Side-chain replacements in a nanobody against a single-stranded DNA-binding protein

The starting design was a 122-residue nanobody, placed with all three CDR loops against a single-stranded DNA-binding protein from Morganellaceae. The structures and outcomes here were computed rather than measured, and real binding may differ.

Target: MNKLEMRKAKSIRITTSGTVIKAPERVKTATGKVMATMTIQAESDKRSPYPLKMVAFDINALELMTCQKGNKVTATGRYEWFNGYQLTGAQIVAG

Starting nanobody: QVQLVETGGGLVQAGGSLRLSCAASGNLSRFKVAGWYRQAPGKQRELVAAINSLGNTAYADSVQGRFTISRDNAKNAVYLQMNSLTPEDTAVYFCNARERRTSVSRPREDYWGQGTQVTVSS

The two are predicted to dock like this:
Amino acid sequence: MNKLEMRKAKSIRITTSGTVIKAPERVKTATGKVMATMTIQAESDKRSPYPLKMVAFDINALELMTCQKGNKVTATGRYEWFNGYQLTGAQIVAG
Amino acid sequence: QVQLVETGGGLVQAGGSLRLSCAASGNLSRFKVAGWYRQAPGKQRELVAAINSLGNTAYADSVQGRFTISRDNAKNAVYLQMNSLTPEDTAVYFCNARERRTSVSRPREDYWGQGTQVTVSS
């Protein structure tokens, strides 16, 4: 993957595949909204695989929570910098 | 191979309650997430409530505290208890289930029921 496809100061949506290297965790939010995070080793055509944190909400968070370390997934989301690159608003497409 | 059938819709006065049921012809354990969506005339379908295979739940802000989703694995069913209904809850309610998609052969679409009408009169 061109990890940034079209890098800008604001978010860019990408689709990437990878293997779960850090299991999903539910994250407490101030509003009580259901949120979960997970980290994959994201595959790329242009560089070595790299850690990519995924952040998902509501139904997508519920789906994320069913993943396990070692699962291979394909996901979409907004590629953003937040003390590291992460995929926000993440949705699992396959896996 | 899986069919979802909603029941329990109808006409109810504001402040009333209804319980929707979604019966699956297949084994619900195959699904990562099941839930309820609703669509009012002229509006987009929106998520109401969802529950995953681990029992975690999520609710739309507009129904939080009034609606409760649950699942019964023995009866292969998902339920939506709707309390303190208002006319804004009027919509067709659809059951949905997201299959565990294997990465290998075919992407599977979510399964949808045919919908059940809920009408809340003032």

Numbering runs sequentially along each chain, without an antibody scheme. The binder sat over a short target helix. Its Val33, Tyr37, Leu47 and Ala50 gathered around target Ile59, while Asn52 and Ala58 lay against Leu62. Binder Arg98 formed a salt bridge with target Glu63, and Arg101 reached the end of the target chain at Val93 and Gly95.

1. We began with Asn52→Glu and Ala58→Tyr in CDR2, and the takeaway was that predicted binding deteriorated. Tyr58 covered the same target residues as alanine, but Glu52 lost the hydrogen bond to the backbone of target Leu62. A carboxylate cannot donate such a bond as an amide can, which may explain the drop, though the two replacements were not separated.

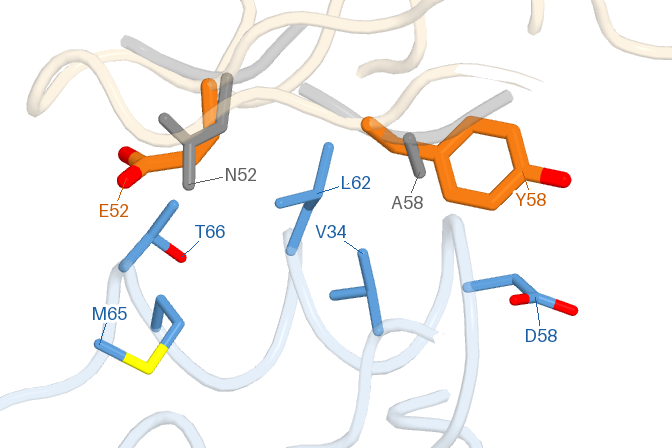
Asn52→Glu and Ala58→Tyr near target Val34, Asp58 and Leu62, with old side chains gray, new ones orange and target residues blue. Throughout, dashed lines are the polar contacts of just the one model drawn; the text counts only contacts that most of the models share.

2. For Val33→Pro in CDR1 with Arg101→Lys in CDR3, the predicted consequence for complex formation was a large loss. Pro33 kept target Ile59 and Glu63 but let go of Leu62, as did binder Asn52. Lys101 only grazed target Val93, without arginine's hydrogen bonds to Val93 and Gly95. Either replacement could have been responsible.

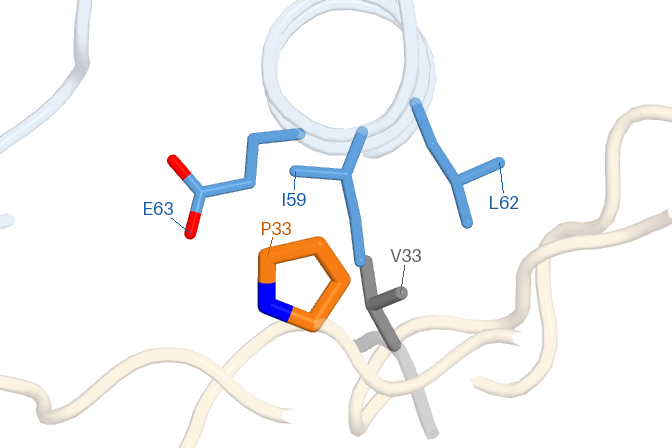
Val33→Pro beside target Ile59, Leu62 and Glu63.

3. Asn52→Arg with Thr57→Ser, both in CDR2, was predicted to impair binding severely. The model could not place this binder reliably, so there were no new contacts to read. Thr57 had been peripheral, whereas Asn52 had fitted against target Leu62 and Thr66, where a long arginine may have lacked room.

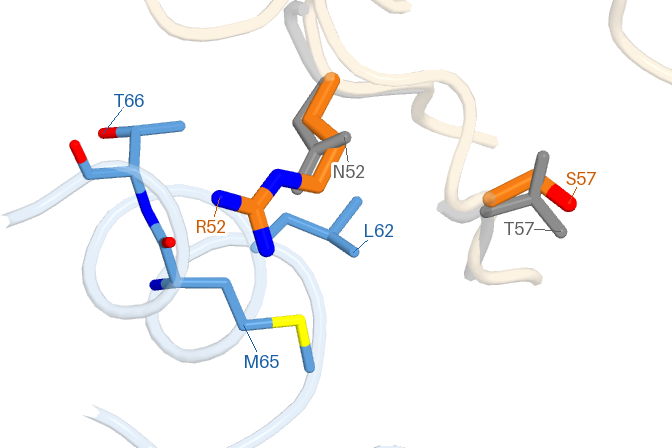
Asn52→Arg and Thr57→Ser, overlaid on the earlier pose, near target Leu62, Met65 and Thr66.

4. Once Ile51→Val was made in CDR2, the binder was expected to grip the target about as tightly as the running best. Both side chains merely brushed target Leu62, so removing one carbon apparently mattered little. The starting design stayed in place.

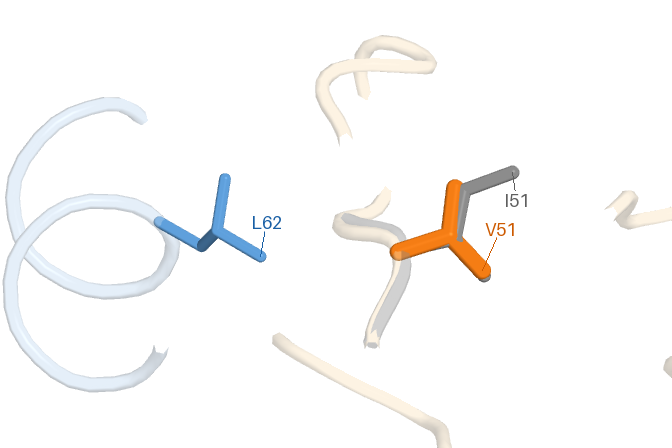
Ile51→Val near target Leu62.

5. In the design with Lys32→Arg in CDR1 and Asn56→Glu in CDR2, predicted recognition of the target improved. Arg32 kept lysine's contacts with target Glu63 and Gly95, hydrogen-bonded to Thr66 and reached Ile92, as its broad guanidinium group might allow. Glu56 still rested on target Met65 and added a salt bridge with Arg26. Either could have helped, and both were carried into the new running best.

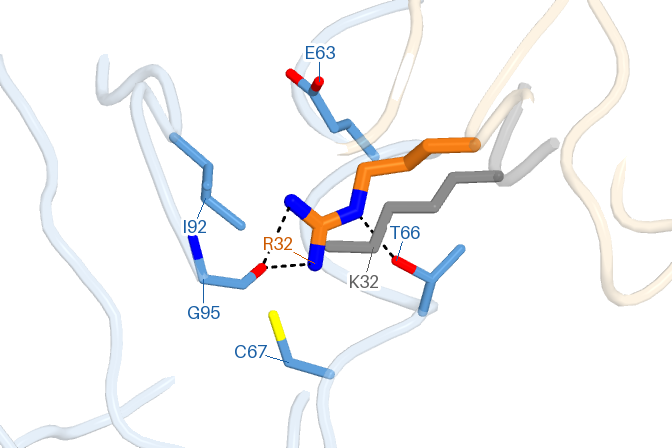
Lys32→Arg among target Glu63, Thr66, Ile92 and Gly95.

6. The takeaway for Arg108→Tyr in CDR3 was that predicted binding held steady. In the running best, Arg108 formed a salt bridge with target Glu63 and a hydrogen bond to the Ile92 backbone. Tyrosine made no lasting contact, and binder Arg98 slipped off target Ile59. The contacts did not explain why this cost so little, and the replacement was not kept.

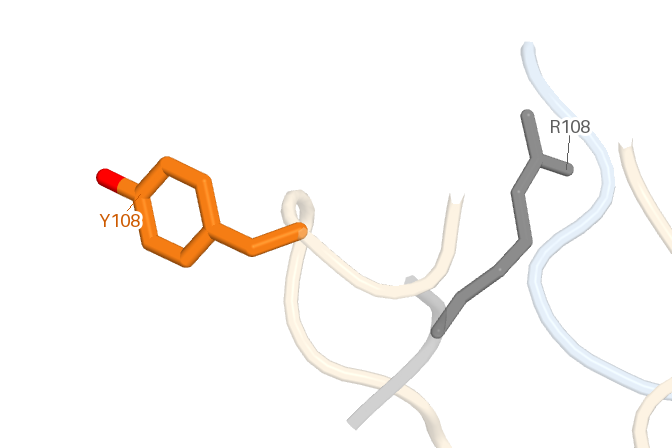
Arg108→Tyr, with the old binder overlaid on the new pose and no target residue close enough to draw.

7. Leu54→Phe in CDR2 with Arg101→Lys brought a predicted loss in complex formation. Phe54 settled against target Thr66 and Gln68, where leucine had made little contact. Lys101 kept the main-chain bond to target Gly95 but lost the bond to Val93. The extra aromatic packing brought no net benefit, though neither replacement could be blamed alone.

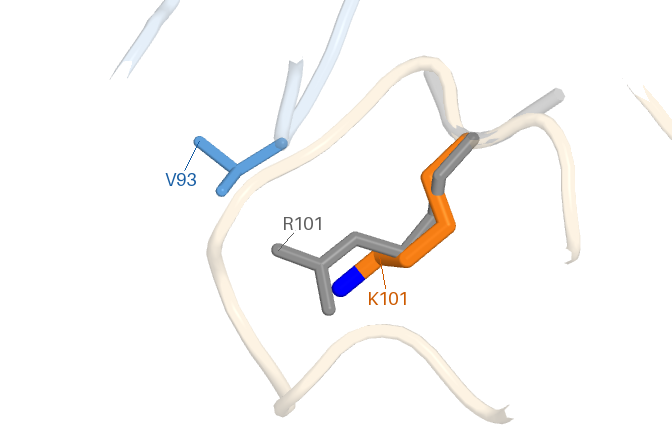
Arg101→Lys near target Val93.

8. Thr57→Met in CDR2 with Ser103→Trp in CDR3 made no difference to predicted binding, and neither was kept. Position 57 bonded to target Arg26 through its backbone, which methionine could do equally well. Trp103, for all its size, only skimmed target Val93 and Ala94.

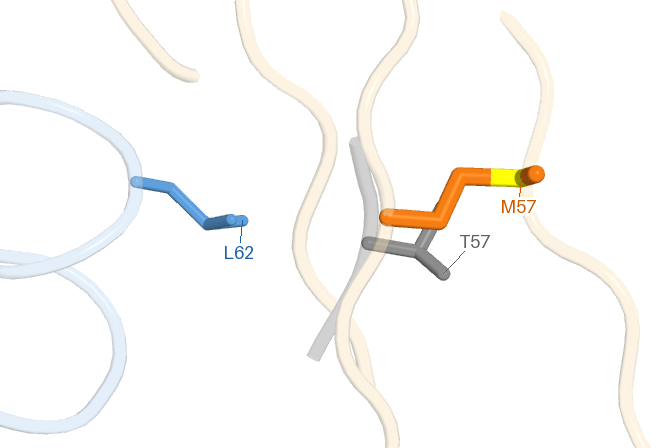
Thr57→Met near target Leu62.

9. With Asn52→Tyr and the CDR3 replacement Arg100→Lys, the binder was expected to grip far more loosely than the running best. No trustworthy pose emerged. Asn52 had bonded to the target backbone at Leu62, and Arg100 at Gly95. A bulky ring at 52 was a plausible cause, although lysine may have contributed.

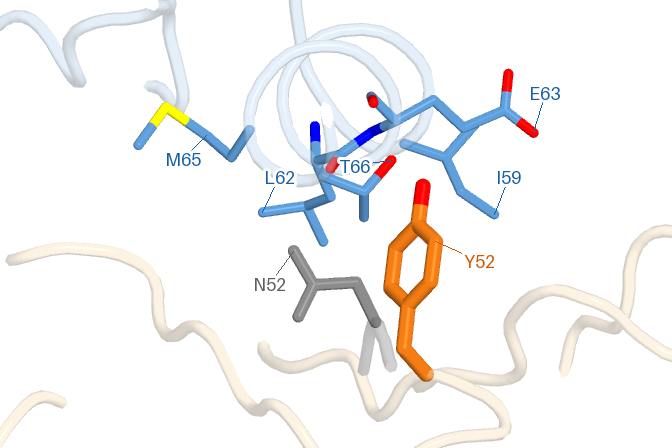
Asn52→Tyr beside target Leu62, Glu63, Met65 and Thr66.

10. In the Ala58→Phe and Arg101→Thr design, predicted recognition matched the running best, which stayed unchanged. Phe58 added target Asp58 to alanine's contacts with Val34 and Leu62. Thr101 gave up the bond to target Val93, leaned on Ala94 and preserved the main-chain bond to Gly95. Arginine therefore seemed dispensable at 101, unless the two effects had cancelled.

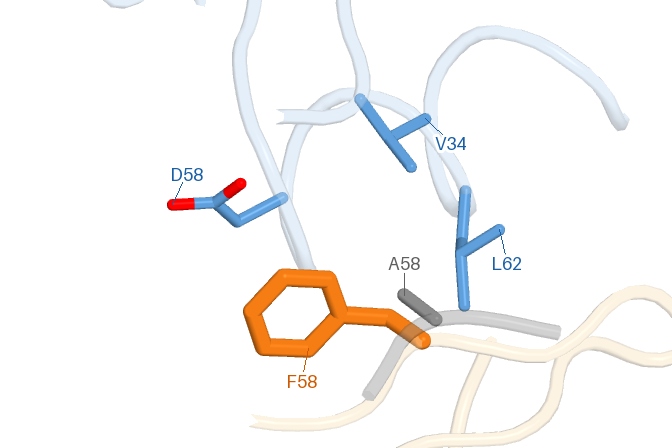
Ala58→Phe against target Val34, Asp58 and Leu62.

11. For Thr57→Ser with Arg108→Thr, the takeaway was that predicted binding held level, and neither was adopted. Ser57 retained its backbone bond to target Arg26. Thr108 still bonded to the target's Ile92 backbone but lost the salt bridge with Glu63. That bridge again looked optional, perhaps because binder Arg98 also paired with Glu63.

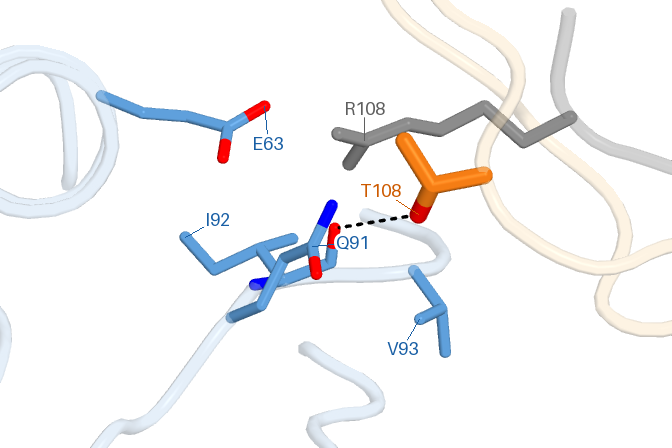
Arg108→Thr near target Glu63, Gln91, Ile92 and Val93.

12. When Asn52→Tyr was paired with Arg101→Tyr, the predicted effect on complex formation was a large loss. The model again found no dependable placement. Both designs containing Tyr52 had now behaved this way, which suggested crowding against the target helix, though tyrosine was never tested alone.

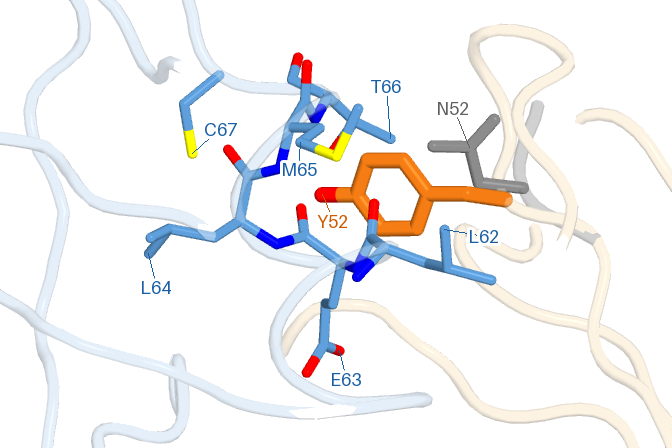
Asn52→Tyr, overlaid on the earlier pose, near target Leu62, Met65 and Thr66.

13. Asn52→Ser, on its own, was predicted to impair binding. Serine lost the hydrogen bond to the target's Leu62 backbone and scarcely reached Leu62 or Thr66. This isolated position 52 and showed that being small and polar was not enough in the model. Asparagine seemed to offer both the length and the hydrogen-bond donor that the site needed.

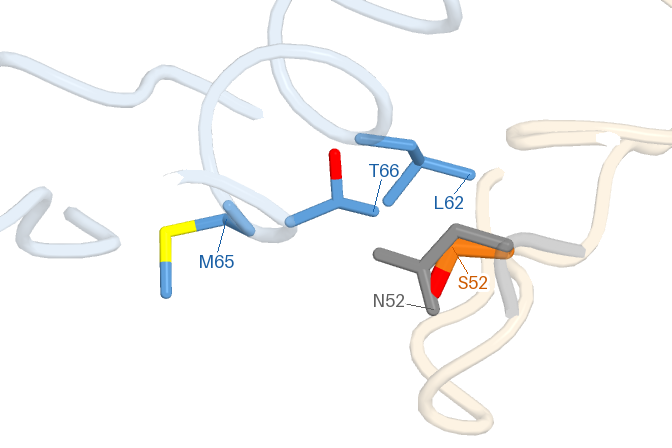
Asn52→Ser beside target Leu62, Met65 and Thr66.

14. Once Ala58→Val was made, the binder was expected to grip more tightly, and this became the running best. Val58 packed against target Val34, Asp58 and Leu62, so a compact, branched side chain apparently suited this largely hydrophobic patch. Tyrosine and phenylalanine had reached the same residues, however, so that alone did not explain the gain. CDR3 also shifted: Ser103 gained a main-chain bond to target Gly95, and Val104 moved its packing from target Thr74 to Lys72 and Val73.

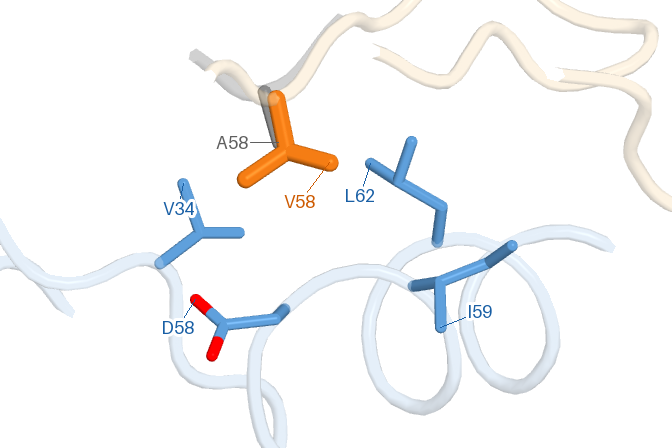
Ala58→Val among target Val34, Asp58, Ile59 and Leu62.

15. In the Ser103→Trp and Arg108→Ser design, predicted recognition equalled the running best, and neither replacement was retained. Trp103 lost the bond to target Gly95, and binder Val104 lost its contacts too. Ser108 gave up target Glu63 and Ile92 but kept its packing and main-chain bond with Val93. The contacts left this tolerance unexplained.

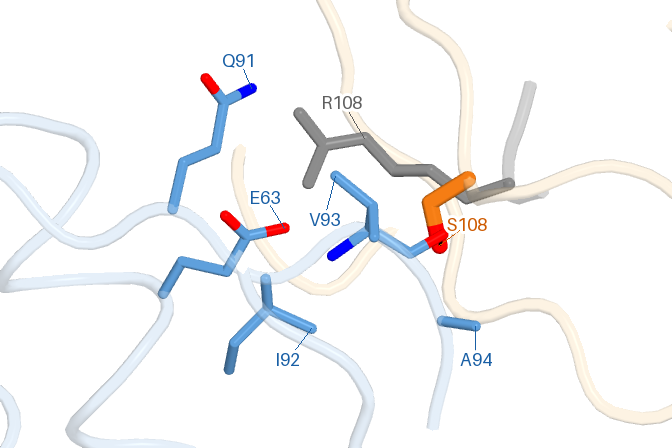
Arg108→Ser near target Glu63, Ile92 and Val93.

16. The takeaway for Asn52→Ser with Arg100→Leu was that predicted binding deteriorated sharply. Serine again lost the bond to target Leu62. Arg100 had by now been bonding to the target's Thr66 backbone, which a leucine side chain cannot do, and binder residues 103 and 104 also shed contacts. The drop exceeded that for serine alone, hinting that Arg100 mattered, although the background had changed.

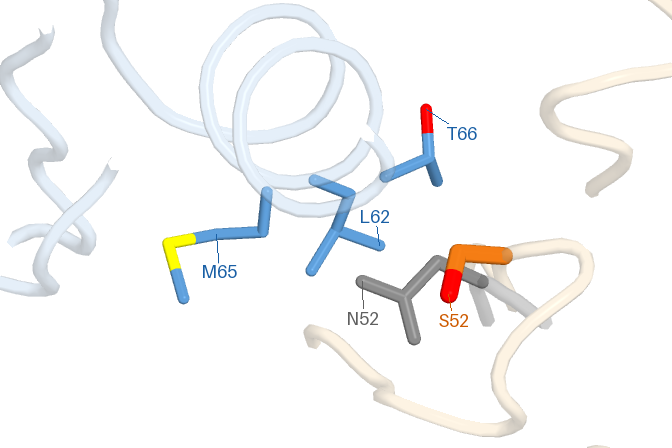
Asn52→Ser near target Leu62, Met65 and Thr66.

17. For Ala50→Trp in CDR2 with Arg108→Tyr, the predicted result for complex formation was a large loss. Trp50 reached target Asp58 as well as Ile59, but binder Leu47 came off Ile59 and Val58 came off Asp58. Tyr108 lost arginine's bonds and only grazed target Gln91 and Ile92. Since Tyr108 had been tolerated in an earlier background, crowding by tryptophan was the likelier cause.

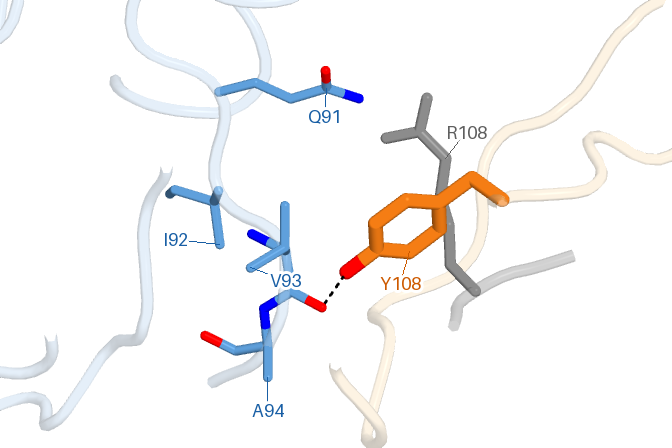
Arg108→Tyr, with the old binder overlaid on the new pose, near target Gln91, Ile92, Val93 and Ala94.

18. Arg101→Thr with Val104→Thr, both in CDR3, was predicted to improve binding, and both joined the running best. Thr101 kept the main-chain bond to target Gly95 and added a second hydrogen bond to that residue's backbone. Thr104, similar to valine in shape, preserved the packing on target Lys72 and Val73 and the backbone bond to Thr74. Short polar side chains may have suited this edge, but the credit belonged to the pair.

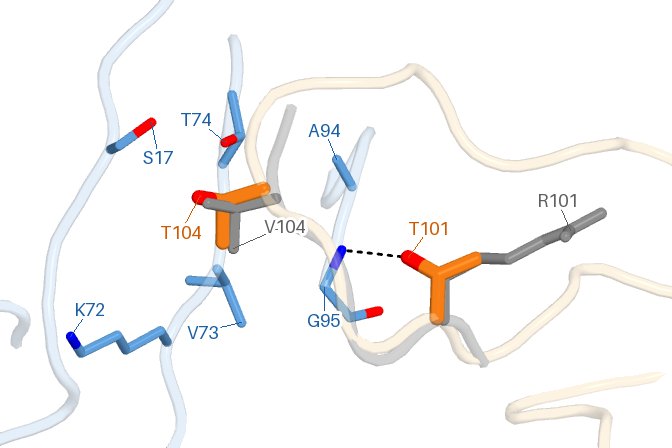
Arg101→Thr and Val104→Thr near target Lys72, Val73, Thr74 and Gly95.

19. With Thr104→Lys and Arg106→Lys in CDR3, the binder was expected to grip more loosely than the running best. Position 106 had little contact either way, but Lys104 lost threonine's hold on target Lys72, Val73 and Thr74, perhaps being too long or repelled by Lys72. Binder Glu56 also lost its salt bridge, and Thr101 its second bond to target Gly95. A few contacts gained elsewhere apparently did not compensate.

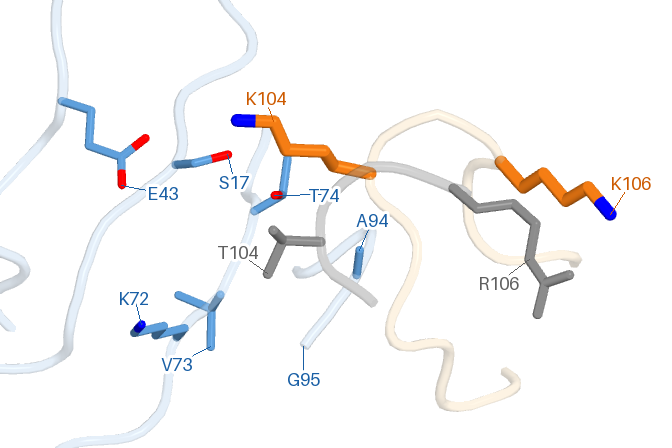
Thr104→Lys and Arg106→Lys near target Ser17, Glu43, Lys72, Thr74 and Ala94.

The best overall was design 18, which carried Lys32→Arg, Asn56→Glu, Ala58→Val, Arg101→Thr and Val104→Thr. It was predicted to bind far better than the start, with a confidently modelled interface.

Final nanobody: QVQLVETGGGLVQAGGSLRLSCAASGNLSRFRVAGWYRQAPGKQRELVAAINSLGETVYADSVQGRFTISRDNAKNAVYLQMNSLTPEDTAVYFCNARERTTSTSRPREDYWGQGTQVTVSS

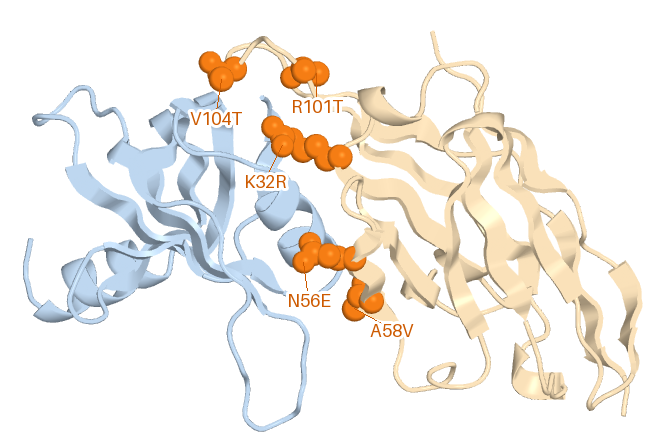
The whole final complex, with the target pale blue, the binder pale orange and side chains that differ from the start as orange spheres.

So what did this target want? The predictions favored compact hydrophobic side chains around its Ile59 and Leu62, supplied by binder Val33, Leu47, Ala50 and Val58. They favored asparagine at binder position 52, bonded to the helix backbone, since every design that replaced it fared worse.

Around that core, the best design set binder Arg32 and Arg98 against target Glu63, and binder Glu56 against target Arg26. In CDR3, the predictions favored keeping Arg100 and using short threonines at 101 and 104, beside target Gly95 and the Lys72 to Thr74 strand. Binder positions 51, 57, 103 and 108 tolerated change without predicted gain. The replacements to avoid were any of those tried at 52 and, less certainly because they came in pairs, proline at 33, tryptophan at 50, leucine at 100 and lysine at 101 or 104.